The target is a MOSC domain-containing protein from Bacilli.

Target sequence: MEEPYLHKLFIEKAVPDVTDEVLERRWRGRIYKAEIEEKEWLSHSGLAGDIVEEKRQKREKALFAYPIKHYTYWQEENNDNSIDMGDVGENFSVLEMDEFSVCIGDTYKIGDAIIQVSGPCFRPEKRYCADAFALEMQKSGRTGWYFRVVEEGYIQSKSDMEMIDRPFPALSIAACNEAMYVNKDDLRLTYDLLSCELLSASWKNTLRKRLIQY

Starting minibinder sequence: GLTTEFLDDYSEEDIELFYKNADSDYLYQAIDYGRDDDSEIENGEYDVEIDLGSVVFKVRLIVR

Predicted complex (target, then binder):
Amino acid sequence: MEEPYLHKLFIEKAVPDVTDEVLERRWRGRIYKAEIEEKEWLSHSGLAGDIVEEKRQKREKALFAYPIKHYTYWQEENNDNSIDMGDVGENFSVLEMDEFSVCIGDTYKIGDAIIQVSGPCFRPEKRYCADAFALEMQKSGRTGWYFRVVEEGYIQSKSDMEMIDRPFPALSIAACNEAMYVNKDDLRLTYDLLSCELLSASWKNTLRKRLIQY
Amino acid sequence: GLTTEFLDDYSEEDIELFYKNADSDYLYQAIDYGRDDDSEIENGEYDVEIDLGSVVFKVRLIVR
């Protein structure tokens, strides 16, 4: 498989309400993955029923994509075979894409929709994954990324993702992660990211605060 | 700068974990994650939850 490919499609759902007050309180904080194998409408807000859409998250974060190969890495690194696709909360479990090969503004046709890379994933909230997992994703640079939806349409898992534009070939997701987490003194990279109109505002806000801090 | 006020009781060990893993860049990202606003982060107070695995921190971040 040499081309970018959507292997599995997930949404995150809140546990349904229950009649027992104790169970209802416990379930309110729980989120579980649901695999979608059917054709689904992709709106500017993401996928219907996804907890991200219910929270009215910014359109810059409509979809979370994660490289499948990172699951093998985490299983080996943690000696833990229970970690599987969907467990970091991604919508798109993808092949032939990673943080080094994917750049800000990369635009893909998938099914009837057009989606565009907006920045590295950052989700500070609790997930059903292993406790320390989110921190290790960021420290390792294995963050995945978000897509915004440029054109709505029906999509389905097990579909090719055709790249149709690459306006910023030097600004990989890995470059974003490098500037944020690793080489914070690289002012040239920081300013290049701040100048990138297709990088999400939330990422740029943090970089701006860094430049004015003591 | 950025100042952190803990909104619950945490052990010394947990507070040490917080400062070891949640630097200012992470905390600014958490502020942006909780906002429905694309503008620059203004000075002020922001209450956020930070999940560092074994413990979830409820904090007030003071931006100056």

All structures and outcomes here are computed predictions, judged at the binding interface, and none has been measured.

## Trial 1: Tyr28Trp and Ile41Leu

With Tyr28Trp and Ile41Leu, the binder is predicted to bind more weakly than the starting design, which remains the template, the best design so far. Tyr28, in the binder's second helix, lies against target Thr206, Lys209 and Gln213 and hydrogen-bonds to Gln213. Tryptophan keeps only Thr206 and Lys209. In the following loop, Leu41 still touches Lys209 but lacks isoleucine's backbone hydrogen bond to it, and binder Asp38 and Ser39 lose theirs to target Asn205. Either edit could be responsible.

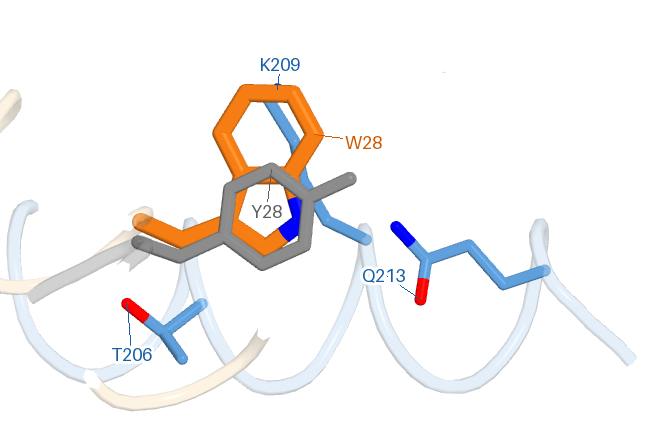
Tyr28Trp beside target Thr206, Lys209 and Gln213, with the old side chain gray, the new one orange and target residues blue. Each close-up shows one of several predicted models, with close polar atoms joined by dashes; only those that persist from model to model count as bonds in the text.

## Trial 2: Ile41Val

Ile41Val alone gives a predicted loss and is dropped. Valine preserves the backbone hydrogen bond to target Lys209 but no longer rests against that residue. Isoleucine's extra carbon probably helps it reach the lysine's hydrocarbon stem. Of the three residues seen here, only isoleucine makes both contacts.

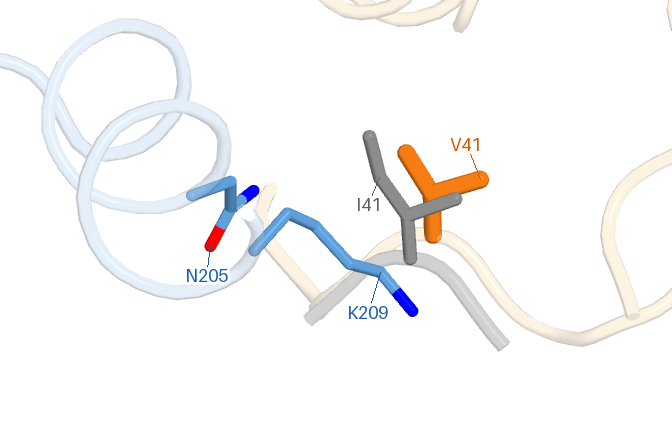
Ile41Val with target Asn205 and Lys209.

## Trial 3: Tyr28His and Asp37Glu

The pair Tyr28His and Asp37Glu is predicted to bind worse, so the template stands. The smaller histidine ring keeps target Lys209 but gives up Thr206 and Gln213. In the binder's loop, Glu37 only grazes target Ala201, whereas Asp37 makes a backbone hydrogen bond to target Lys58. Binder Asp38 also loses its salt bridge to Lys58, and both Asp38 and Ile41 lose backbone hydrogen bonds, suggesting a less well seated loop.

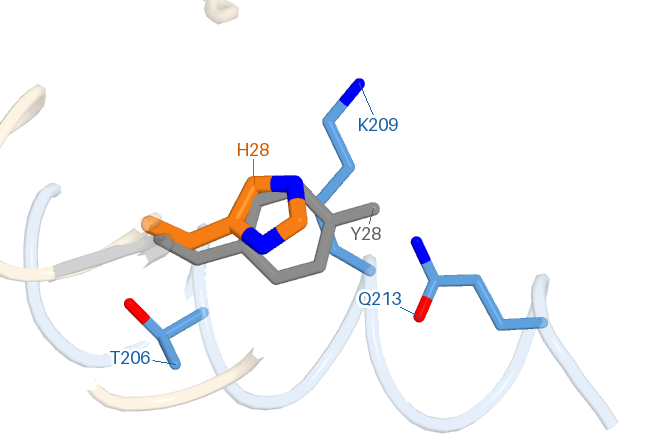
Tyr28His with target Thr206, Lys209 and Gln213.

## Trial 4: Ser24Pro and Gln29Lys

Ser24Pro with Gln29Lys brings a large predicted loss, and neither is kept. The variant cannot be placed reliably on the target, so its contacts are unknown. In the template's second helix, Ser24 hardly meets the target, while Gln29 sits against target Phe122, Met180 and Thr206 and hydrogen-bonds to Tyr181. A charge may be costly among these uncharged residues, or proline may disturb the start of the helix.

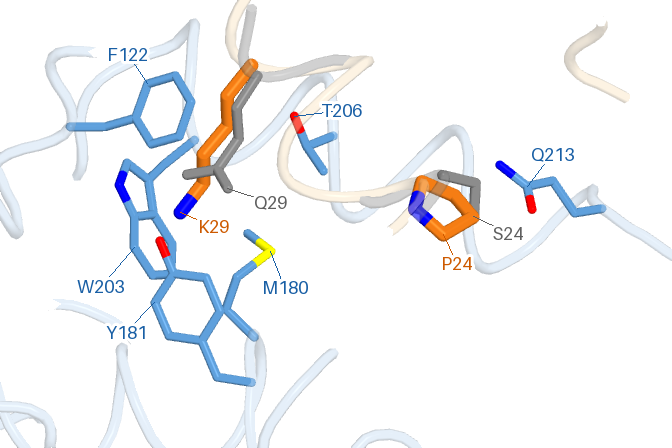
Gln29Lys and Ser24Pro, laid onto the template's pose, near target Phe122, Met180, Tyr181, Trp203, Thr206 and Gln213.

## Trial 5: Asp25Leu

The Asp25Leu variant is predicted to bind more weakly and is set aside. Asp25, early in the second helix, forms salt bridges with target Lys184 and Arg210. Leucine keeps the contacts with target Met180 and Thr206 and adds Tyr181, but cannot pair with either charge. Binder Asp23 loses its own bridge to Lys184 as well. The charge pairing apparently outweighs both the added nonpolar contact and new hydrogen bonds from binder Gln29 and Asp32.

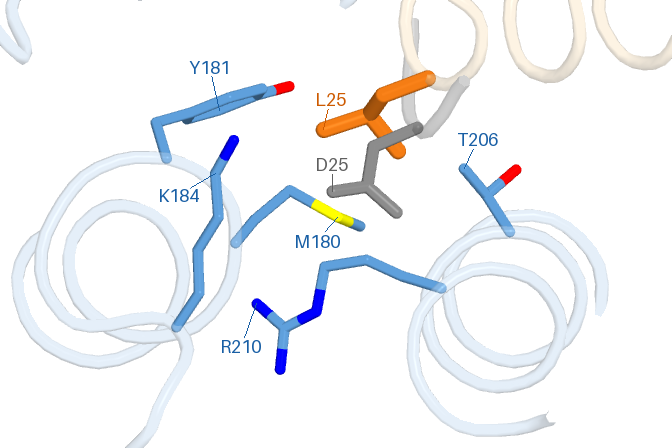
Asp25Leu among target Met180, Tyr181, Lys184, Thr206 and Arg210.

## Trial 6: Tyr26Pro and Asn43Ser

Tyr26Pro and Asn43Ser make predicted binding far worse, leaving the template unchanged. No dependable bound arrangement emerges. In the template, Tyr26 leans on target Phe122 and Gln138, while loop residue Asn43 just brushes target Lys209. Proline removes an aromatic ring and a backbone hydrogen-bond donor from the second helix, making it the likelier cause, although neither edit is tested alone.

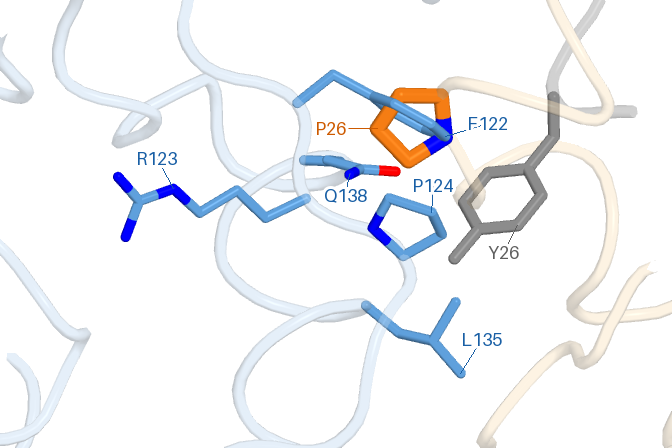
Tyr26Pro, laid onto the template's pose, with target Phe122, Arg123, Pro124, Leu135 and Gln138.

## Trial 7: Ala22Ile and Ala30Ser

Ala22Ile with Ala30Ser yields a predicted gain, and both enter the template. Ala22, in the loop before the second helix, has no consistent partner, whereas isoleucine reaches target Leu135. Within the helix, Ala30 skims target Phe122 and Pro124, and serine skims only Phe122. Binder Gln29 loses contact with target Met180. The new hydrophobic pairing is a plausible source of the gain, but the two edits cannot be separated.

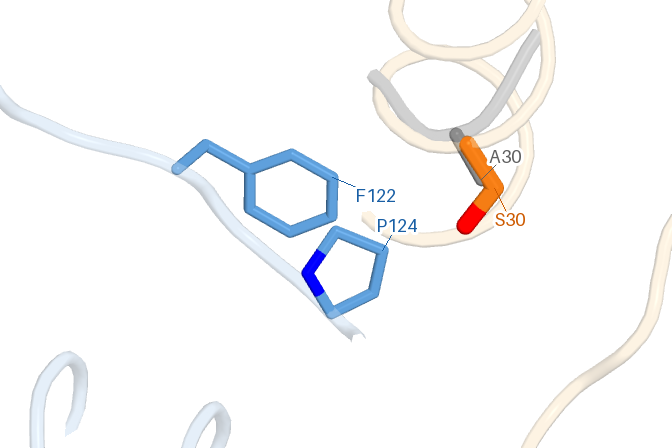
Ala30Ser with target Phe122 and Pro124.

## Trial 8: Tyr33Phe and Arg35Phe

Combining Tyr33Phe and Arg35Phe gives a design predicted to bind far more weakly, and it is discarded. Its position on the target is too uncertain to read contacts from. In the template, helix residue Tyr33 lies along target Phe122 through Glu125 and hydrogen-bonds to Glu125, while loop residue Arg35 lightly touches target Lys58 and Asn205. Losing the hydroxyl could matter, as could putting a nonpolar ring in a polar loop.

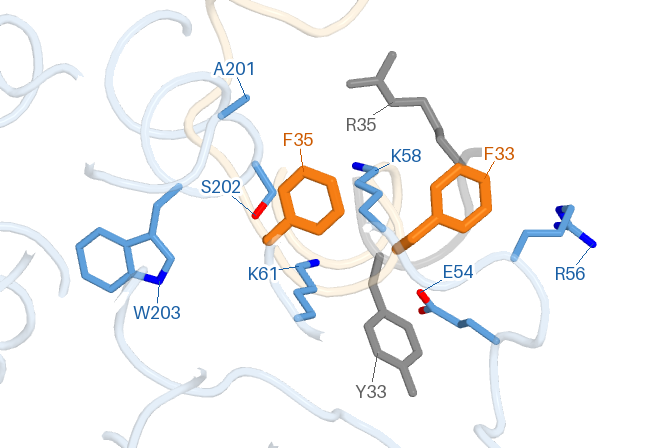
Tyr33Phe and Arg35Phe, laid onto the template's pose, with target residues including Arg56, Lys58, Lys61, Ala201 and Ser202.

## Trial 9: Ser30Asn

With Ser30Asn alone, the binder is predicted to bind more tightly and becomes the template. Serine makes only glancing contact with target Phe122, but the longer amide hydrogen-bonds to target Lys126. Binder Tyr26 now touches and hydrogen-bonds to target Asp131, and Tyr33 bonds to the Lys126 backbone while leaving target Pro124. This polar network seems to more than repay a lost salt bridge between binder Asp32 and target Lys58.

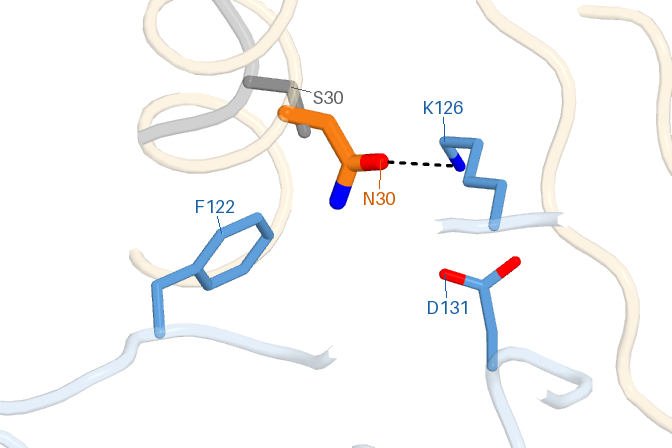
Ser30Asn with target Phe122, Lys126 and Asp131.

## Trial 10: Asp38Asn and Leu52Glu

Asp38Asn and Leu52Glu produce a large predicted loss and are not carried forward. Contacts at these loop positions explain little: residue 38 still meets target Ala201, and residue 52 stays at the fringe of target Ala132 and Leu135. Elsewhere, binder Tyr26 and Tyr33 both come away from target Phe122. The new glutamate might be repelled by nearby target Asp131, or the charge on Asp38 might be missed.

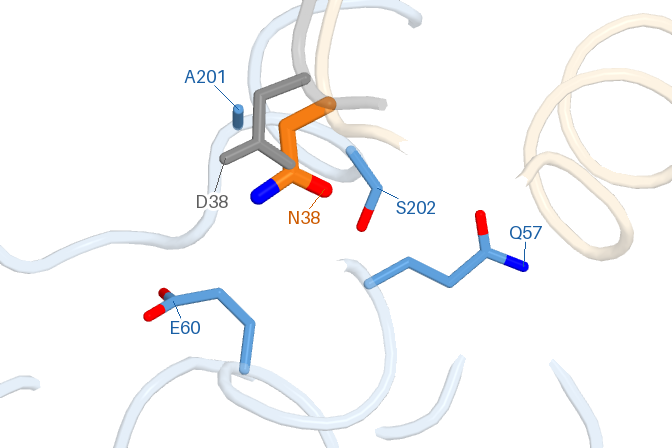
Asp38Asn with target Gln57, Glu60, Ala201 and Ser202.

## Trial 11: Arg35Pro and Ile50Leu

The design carrying Arg35Pro and Ile50Leu is predicted to bind worse, and the template holds. Residue 35 trades faint contact with target Asn205 for faint contact with Gln57 and Lys58. Residue 50, in the binder's second strand, touches target Asp131 either way. The cost may be indirect, since binder Tyr26 leaves target Phe122 and Gln29 loses target Tyr181 and Thr206, even as binder Asp37 gains a hydrogen bond to target Ser202.

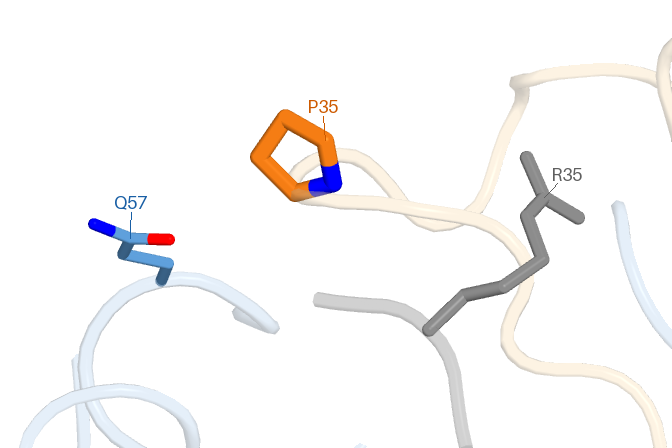
Arg35Pro near target Gln57, with the old binder laid onto the new pose.

## Trial 12: Asp32Ser and Asp38Gln

Asp32Ser with Asp38Gln leaves predicted binding about the same, so the template is retained. Helix residue 32 stays against target Ser202, exchanging a hydrogen bond to target Asn205 for one to the Ser202 backbone. Gln38 makes less contact with target Ala201, and binder Tyr33 loses target Lys126. In possible compensation, binder Asp36 gains a salt bridge to target Lys61 and a hydrogen bond to Ser202.

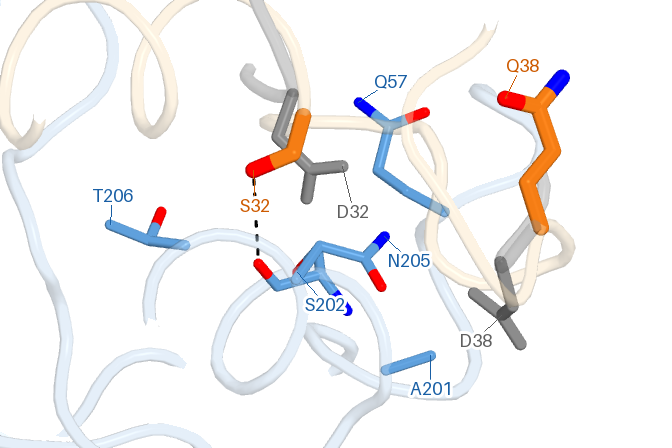
Asp32Ser and Asp38Gln with target Gln57, Ala201, Ser202, Asn205 and Thr206.

## Trial 13: Asn30Lys and Arg35Lys

The pair Asn30Lys and Arg35Lys is predicted to bind better, and both edits join the template. In place of asparagine's hydrogen bond to target Lys126, Lys30 lies against target Phe122 and forms a salt bridge with Asp131. A hydrocarbon stem with a positive tip appears well suited to this mix of aromatic and acidic neighbors. Binder Tyr33 shifts from Lys126 to target Arg123 and Pro124. Lys35 may also contribute, replacing arginine's slight contact with target Asn205 with a backbone hydrogen bond to target Lys58.

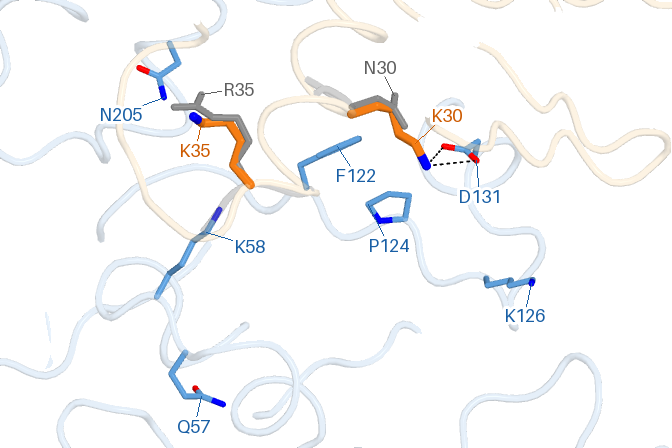
Asn30Lys and Arg35Lys with target residues including Lys58, Phe122, Lys126, Asp131 and Asn205.

## Trial 14: Lys30Ala and Gly34Lys

Lys30Ala and Gly34Lys together cause a large predicted loss, and both are dropped. Alanine forfeits the salt bridge to target Asp131 and scarcely reaches Phe122. Binder Tyr26 also loses Asp131, and Gln29 its hydrogen bond to target Gln138. Residue 34 finds no lasting partner as glycine or lysine, so a charge one helical turn along does not appear to substitute. Replacing the glycine may carry its own cost.

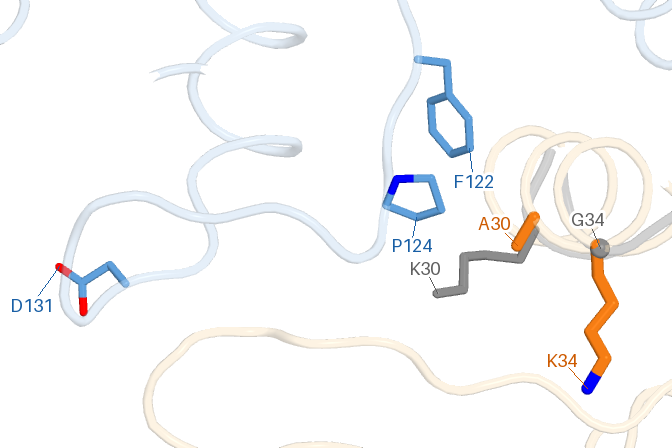
Lys30Ala and Gly34Lys with target Phe122, Pro124 and Asp131.

## Trial 15: Asp36Gln and Ser39Arg

With the loop edits Asp36Gln and Ser39Arg, the binder is predicted to bind far more weakly, and neither is adopted. Local contacts hardly account for this: residue 36 remains marginal near target Lys58, and residue 39 keeps its backbone hydrogen bond to target Asn205. Farther off, binder Gln29, Tyr33 and Asp38 lose contacts with target Gln138, Pro124 and Ala201 respectively, and binder Lys30 approaches the like charge of target Arg123. A less acidic loop may be a poorer match for target Arg56 and Lys58.

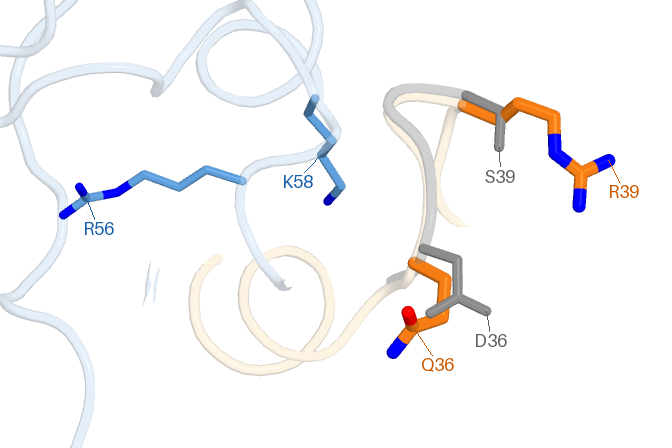
Asp36Gln and Ser39Arg with target Arg56 and Lys58.

## What the predictions favor

The best design is the template from trial 13, predicted to bind far better than the start, with a confidently modelled interface. Its net edits are Ala22Ile, Ala30Lys and Arg35Lys.

Final sequence: GLTTEFLDDYSEEDIELFYKNIDSDYLYQKIDYGKDDDSEIENGEYDVEIDLGSVVFKVRLIVR

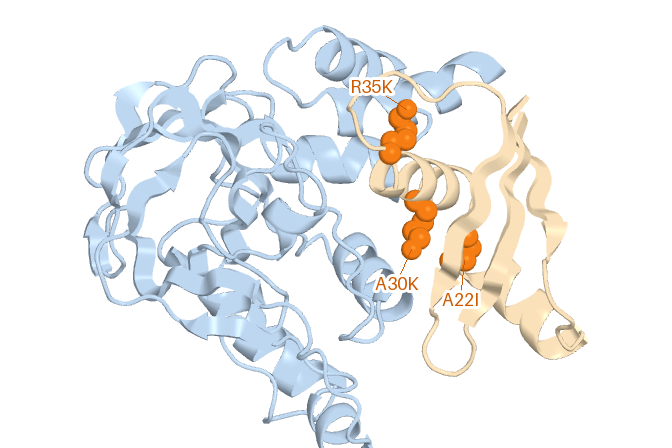
The final complex, with the target pale blue, the binder pale orange and side chains that differ from the start as orange spheres.

The predictions favor an interface carried by the binder's second helix, with Tyr26, Gln29, Lys30 and Tyr33 gathered around target Phe122. They favor tyrosines at 26 and 33, a neutral amide at 29 for target Gln138 and Tyr181, and a longer polar side chain at 30, where lysine reaches target Asp131. Position 25 should stay acidic for target Lys184 and Arg210. At the edges, the best design sets Ile22 against target Leu135, and Tyr28 and Ile41 against target Lys209. Its acidic loop offers backbone hydrogen bonds to target Lys58 and Asn205, and Glu40 pairs with target Arg208.

The clearest things to avoid, each tested alone, are replacing Asp25 with leucine and shortening Ile41. Paired edits also caution against proline in or just after the second helix, lysine at 29, other rings at 28 or 33, trimming Lys30, an acid at 52, and shifting positions 36 and 39 toward positive charge.